# Fitting a nanobody to Arabidopsis LURP-one-related 7

This site on Protein LURP-one-related 7, from Arabidopsis thaliana, posed a mixed chemical problem. Leucines and phenylalanines lay among lysines and arginines, so a binder had to cover greasy surface while leaving positive charges with either water or a polar partner.

Target sequence: MADSETPYHPDPEDLRRIPVDLFASKKLPGLSSGDLGFADSSEHLVFILRKSSSSLKSLLDSSGVPLFSISRLHNGVWELHKGDVEKRKDLVLTVKRTSKRFSKTESEVSFAGESSENLVIKGVPFQKSCTIYSQDSIVAQTSLMYKLRQIYVGRSKFRLTIFPGSIDHSLVVAMVAIFLQG

Starting nanobody: ELQLVESGGGLVQAGGSLTVSCAASGFTFDEYAMGWSRQAPGKERELVAGITSGDSTYYADTVKGRFTISRDNAKNTLYLQMNSLKPEDTAMYYCAAESWDIYYGEWDYWGQGTQVTVSG

The predicted pose of the binder on its target:
């Protein structure tokens, strides 16, 4: 790295082209009891999901600063707002279940404000199966740890892979959290 | 004190139907993922069916199409309707709950079980 002083250096944008993995678990260093953590491959917390009730949650950064509040309104409709659950600010997006057949679920994500493309989430929530689509492209996808290694590894229960793109990782985590609840 | 109490097990003939129930007390029922696991003699406990707090369901391949999980949040009761029962469905059936609203591969609370015996 330091010895490679060549005329060509990768653009910082090129370094952002690789997928990012986050690992979800209830048992991580620095994670409070009752919270769900999303950590990098070194088990360093990146996001914390804190539940006030089944219908009200906070997404926090690694320092515990509130990023978003997540609330359920009616008939499977969820809202994501900036700020703390007690002092919500701007609406960012909504998630609405559009199909549920046995184990398979589909939901639509609508961003607040200007007309922007909706996202579609498909999967099997109980199996922690979740794929977020922007039209025909995959934004993010979950996978089970034990299926990849044939051995269940105690702390992390599933992996979330976020593919390169323009969507903020904290928004992806919030969408996954909403979808996997069902 | 949180408790899960199963009921409805018994002896049934192959091809028959049976519903087992799980009454929950001591917690807010709709905030939990719940499920049914079973353990046959000499075998490991296996997940049979599950349901998230948002009513998304899961079924093991061995029971898919024959078993139906459901919950009544007003009565704090989880159900497993078992149809087309086979001798290999004979097992102790356990109700379980996780402290979060989705299933992470570990159950935090367990009932004592109810025996289902399918005679061929």
């Amino acid at each position: 790295m330091a010895d490679s002083e060549t005329p060509y250096h990768p653009d910082p944008e090129d370094l952002r082209r690789i997928p990012v993995d986050l690992f979800a678990s209830k048992k991580l260093p620095g994670l409070s009891s009752g919270d769900l953590g999303f950590a990098d491959s070194s088990e360093h917390l990146v996001f914390i999901l804190r539940k006030s009730s089944s219908s009200l949650k906070s997404l926090l950064d690694s320092s515990g600063v509130p990023l978003f509040s997540i609330s359920r309104l009616h008939n499977g409709v969820w809202e994501l707002h900036k700020g703390d659950v007690e002092k919500r600010k701007d609406l960012v997006l909504t998630v609405k279940r559009t199909s549920k057949r046995f184990s398979k679920t589909e939901s639509e994500v609508s961003f607040a404000g200007e007309s922007s493309e909706n996202l579609v989430i498909k999967g099997v929530p109980f199996q922690k199966s979740c794929t977020i689509y922007s039209q025909d492209s995959i934004v993010a996808q979950t996978s089970l740890m034990y299926k990849l290694r044939q051995i269940y590894v105690g702390r992390s229960k599933f992996r979330l892979t976020i593919f390169p793109g323009s969507i903020d990782h904290s928004l992806v985590v919030a969408m996954v959290a909403i979808f996997l609840q069902g | 004190e949180l408790q899960l109490v199963e009921s409805g097990g018994g002896l049934v003939q192959a091809g028959g139907s049976l519903t087992v129930s799980c009454a929950a007390s001591g917690f807010t029922f709709d905030e939990y993922a719940m499920g049914w696991s079973r353990q046959a003699p000499g075998k490991e406990r296996e997940l049979v069916a599950g349901i998230t707090s948002g009513d998304s369901t899961y079924y093991a391949d061995t029971v898919k199409g024959r078993f139906t999980i459901s919950r009544d949040n007003a009565k704090n009761t989880l159900y497993l309707q078992m149809n087309s029962l086979k001798p290999e469905d004979t097992a102790m059936y356990y109700c379980a709950a996780e402290s979060w609203d989705i299933y992470y591969g570990e159950w935090d609370y367990w009932g004592q079980g109810t025996q289902v015996t399918v005679s061929g």

All structures and binding effects described here were computed, not measured. A script chose the mutations, and each mutant was built on the running best and compared with it. Mutations always refer to the binder, and numbering is sequential along each chain rather than by an antibody scheme.

At the start, the binder's CDR3 loop paired acidic residues with target K26, K57 and K157 and placed aromatic rings against target L36. Residues from CDR2, CDR3 and the framework surrounded target F126.

## I102L/G105S

The CDR3 mutant I102L/G105S scored below the starting design and was dropped. Binder I102 had rested against the target's helical L180 and Q181, while G105 grazed target K128. The mutant could not be placed reliably, so its contacts offered no explanation.

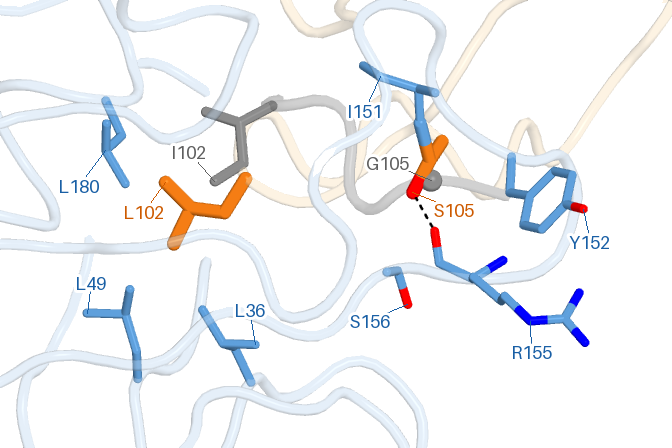
I102L/G105S, with old side chains in gray, new ones in orange, and target residues including L36, R155 and L180 in blue. These views use one predicted model apiece and draw its polar contacts as dashes; some don't hold up in repeat predictions, and the text doesn't count them.

## I102F/G105S

I102F/G105S probably scored below the starting design, which remained the running best. The phenylalanine kept target L180, lost Q181 and reached L36, F158 and A177, while the serine only brushed K128. The shared G105S was a plausible liability, since glycine allows backbone shapes that serine disfavors, but it was never tested alone.

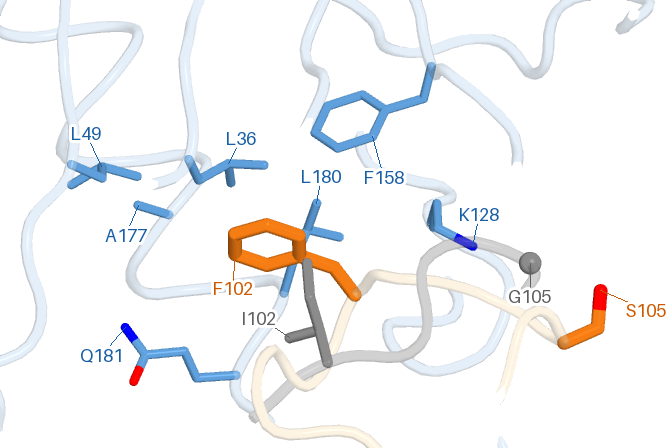
I102F/G105S beside target L36, K128, F158, A177 and L180.

## Y58W/Y104F

Y58W/Y104F was predicted to stabilize the complex greatly and became the running best. In CDR2, W58 met the same target residues as the tyrosine had, F126 and Q127, but with a broader ring. In CDR3, F104 kept target K26, L36 and F158 and traded K157 for S156, with which it formed a backbone-to-backbone hydrogen bond.

Elsewhere, binder S53 gained a hydrogen bond to the backbone of target Q181, and binder E106 lost its salt bridge to K157. More aromatic surface at 58 may have helped, as may removing a hydroxyl from the partly nonpolar surroundings of 104, but the two effects could not be separated.

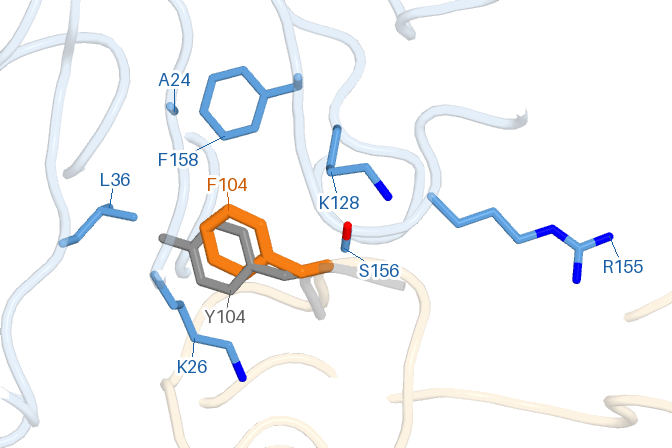
Y104F among target K26, L36, S156 and F158.

## S99T

S99T scored slightly below the running best and was not kept. This CDR3 serine had hydrogen-bonded to target K26, whereas the threonine bonded through its backbone to target K51. The extra methyl group may have turned the hydroxyl away from its lysine partner.

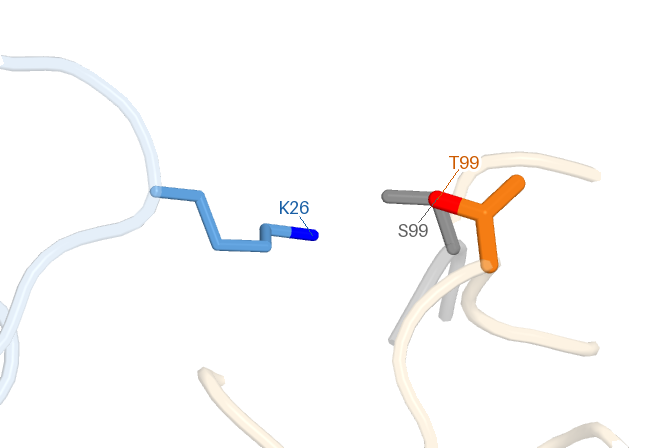
S99T next to target K26.

## S53E

S53E, in CDR2, was predicted to destabilize the complex and was discarded. The serine's hydrogen bond to the target Q181 backbone gave way to a salt bridge with target K57 and a backbone hydrogen bond to target R72. Despite some gains elsewhere, binder D101 lost its own bridge to K57, S99 lost its bond to target K26, and W100 left target D35. The new acid seemed to compete for a lysine that already had a partner.

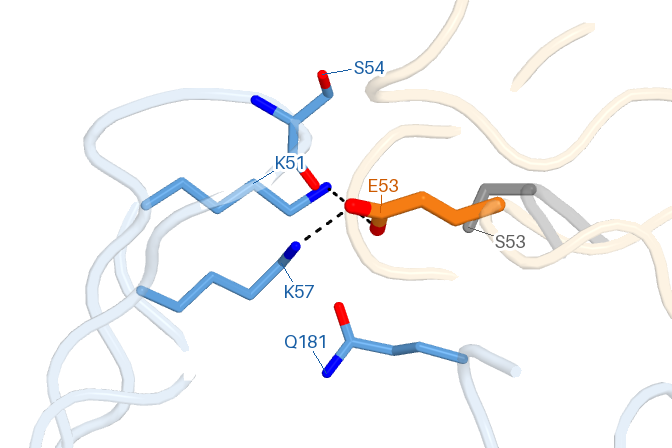
S53E with target K51, S54, K57 and Q181.

## F104W

With F104W, the design scored below the running best, so phenylalanine stayed. The tryptophan touched more of the target, adding A24, S25 and K157, but the backbone hydrogen bond with S156 disappeared. So did the contacts of binder S53 with target Q181 and binder W100 with target D35. The larger ring may have displaced the loop enough to outweigh the added packing.

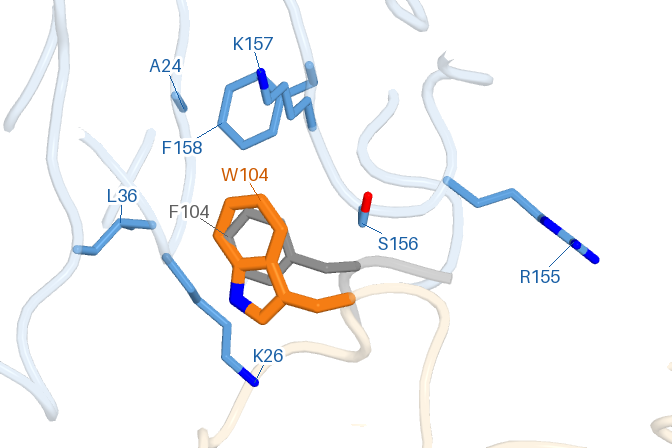
F104W among target A24, K26, L36, S156, K157 and F158.

## D101E/I102F

D101E/I102F scored slightly above the running best and replaced it. The longer acid bridged to target K51 as well as K57 and lay against S54 and Q181. Binder F102 kept the isoleucine's contacts with target L180 and Q181 while extending to L36 and F158, nonpolar partners well suited to a ring. Binder S53 lost its bond to the Q181 backbone. Either mutation could have supplied the small gain.

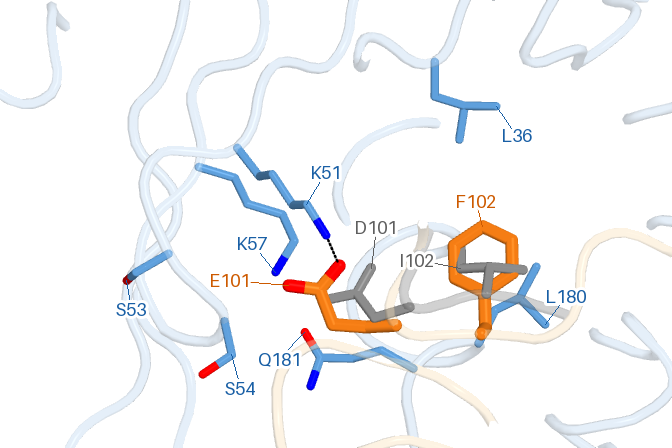
D101E/I102F with target L36, K51, K57, L180 and Q181.

## G50F/T52Q/E101H

A large destabilization was predicted for G50F/T52Q/E101H, which was rejected. In CDR2, G50 had just reached target F126, and T52 had lain against P125 and F126 while hydrogen-bonding to the Q181 backbone. No dependable model of the mutant complex emerged. Crowding near F126 and losing the acid that paired with target K51 and K57 were both possible causes.

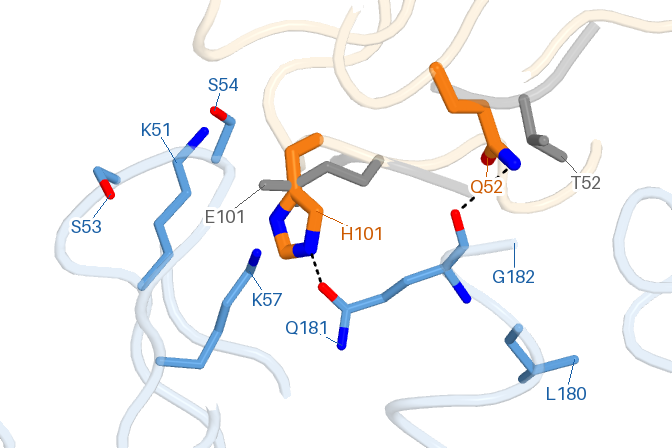
E101H and T52Q with target K51, K57, Q181 and G182.

## S56E/F102V

S56E/F102V scored far below the running best and was set aside. Binder S56, in CDR2, had contacted target P125, and binder F102 had spanned target L36, F158, L180 and Q181. The mutant's binding geometry was uncertain. Valine may have been too short for that span, or glutamate poorly suited to packing against proline.

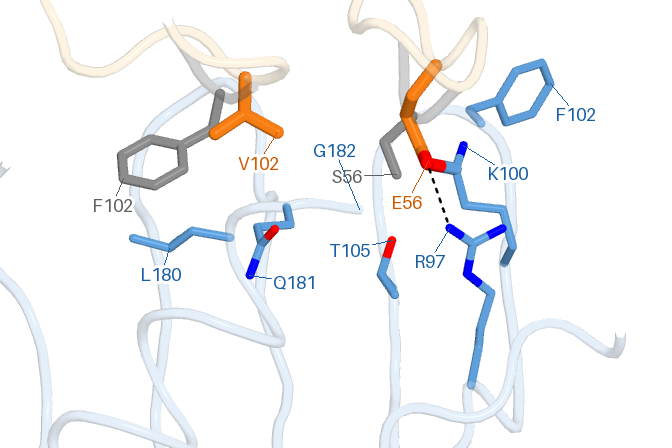
S56E/F102V with target R97, K100, L180 and Q181.

## F27S/K64Y/E101D

F27S/K64Y/E101D was predicted to stabilize the complex slightly, and all three mutations were carried forward. Position 27, in CDR1, had no persistent target contact before or after, and framework Y64 only skimmed the target's F102. The restored D101 gave up target K51 but kept the K57 salt bridge and hydrogen-bonded to Q181. Binder E31 also gained a bond to the backbone of target S54. The clearest contact changes were at 101, though that did not establish it as the cause.

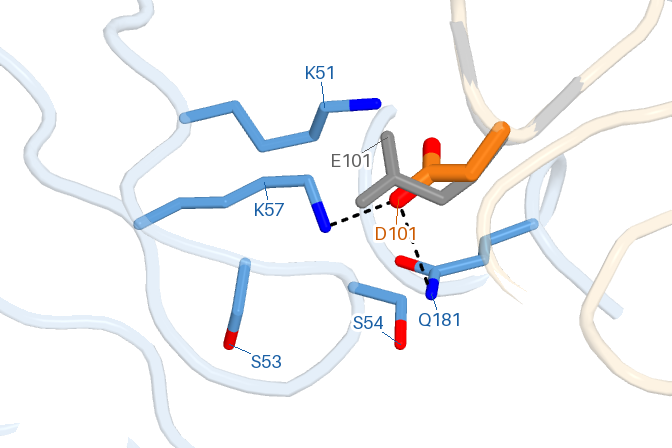
E101D with target K51, S54, K57 and Q181.

## T28I/T62S/Y64K

T28I/T62S/Y64K scored about level with the running best, which was retained. None of the new residues, in CDR1 or the framework, engaged the target steadily. Elsewhere, hydrogen bonds to target K128, G154 and R155 appeared while others to R97, K26 and Q181 vanished. The light touch of binder Y64 on target F102 thus seemed dispensable.

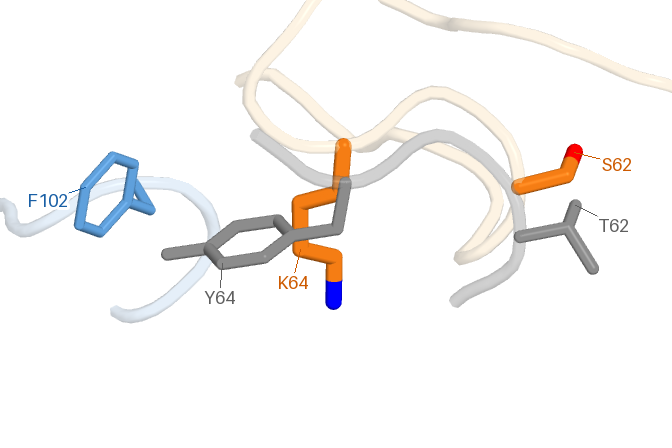
Y64K and T62S with target F102.

## G50W/Y103I

G50W/Y103I scored far below the running best and went no further. Both original residues had met target F126, G50 marginally and Y103 by packing from CDR3. No trustworthy arrangement was found for the mutant. This was another large loss involving a bulky residue at 50, suggesting little room there, although removing the tyrosine ring could also have been responsible.

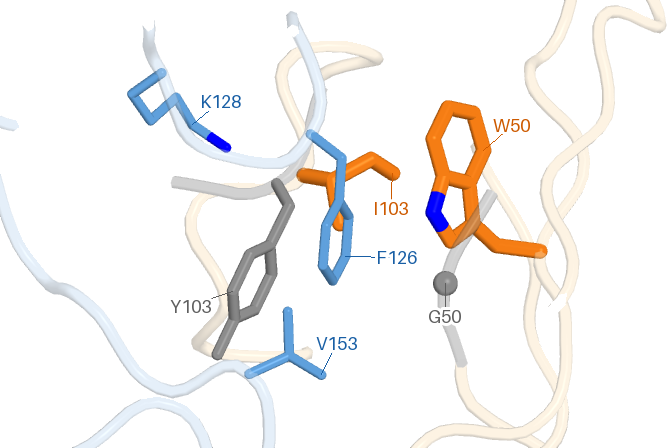
Y103I and G50W with target F126, K128 and V153.

## A33S/T62S/Y64K

A33S/T62S/Y64K was predicted to destabilize the complex, leaving the running best unchanged. In CDR1, S33 made a faint contact with target F126 that the alanine had lacked. Binder D30 gained a backbone bond to target S54, but S99 and D108 lost their polar links to target K26, and D101 its hydrogen bond to Q181. Because both framework mutations had appeared in a neutral mutant, suspicion fell on A33S, perhaps acting indirectly on CDR3.

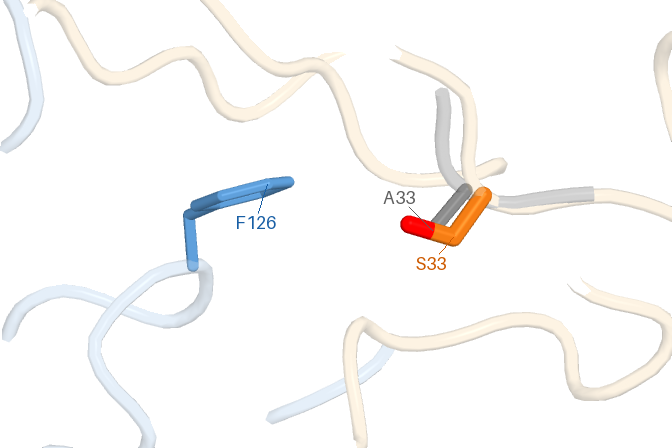
A33S near target F126.

## E106W

The single mutation E106W scored far below the running best and was not adopted. This CDR3 glutamate had leaned on target R155. The tryptophan instead reached target A24, S25, K26, L36, K128, S156 and F158, largely the surface used by binder F104. The nanobody shifted, gaining contacts with target Y152 and G182 while binder L47 and T52 came off target F126. The new packing apparently came at the expense of the established fit.

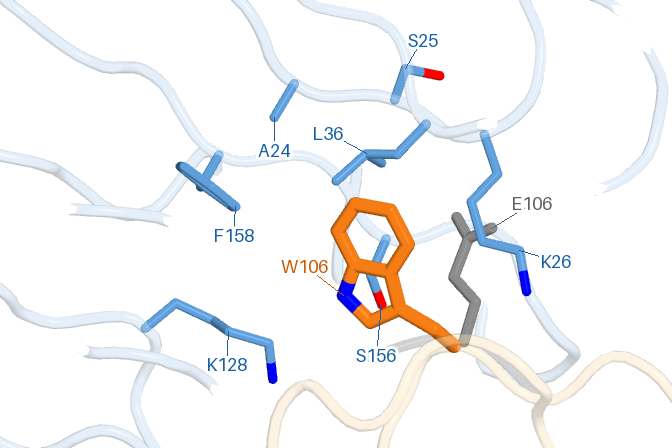
E106W, with the old binder overlaid on the new pose, among target K26, L36, K128, S156 and F158.

## The resulting design

The overall best was the design reached with F27S/K64Y/E101D. It differed from the start by F27S/Y58W/K64Y/I102F/Y104F, scored far above it and had a confidently modelled interface.

Final sequence: ELQLVESGGGLVQAGGSLTVSCAASGSTFDEYAMGWSRQAPGKERELVAGITSGDSTWYADTVYGRFTISRDNAKNTLYLQMNSLKPEDTAMYYCAAESWDFYFGEWDYWGQGTQVTVSG

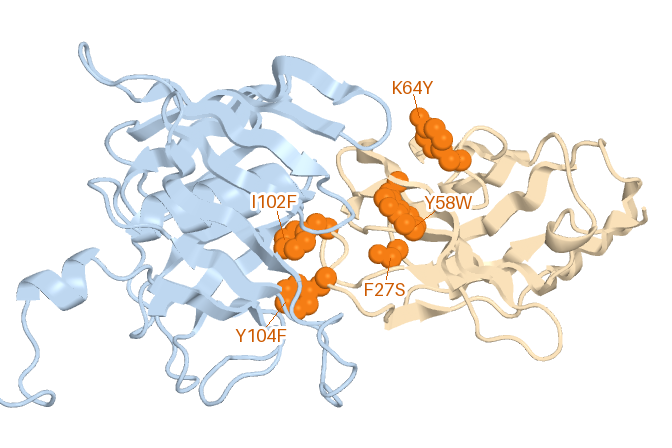
The whole final complex, with the target in pale blue, the binder in pale orange and side chains that differ from the start as orange spheres.

## What this target wants from a binder

The predictions favored aromatic cover for two nonpolar patches. Binder W58, Y103 and W107, helped by L47 and T52, enclosed target F126. Binder W100, F102 and F104 gathered around target L36, with the two phenylalanines also reaching F158. The largest gain came from W58 and F104 together, and at 104 phenylalanine was preferred to tryptophan.

Around these patches, the favored designs gave the target's lysines polar partners: binder E98, S99 and D108 for K26, and an acid at 101 for K57. CDR2 added hydrogen bonds to target Q181, with serine preferred to glutamate at 53.

The predictions argued against threonine at 99, mildly, and tryptophan at 106, strongly. Less certainly, because these came in combinations, they disfavored bulk at 50, valine at 102 and serine at 33 or 105. Overall, they favored side chains that filled available space without displacing a neighbor from its partner.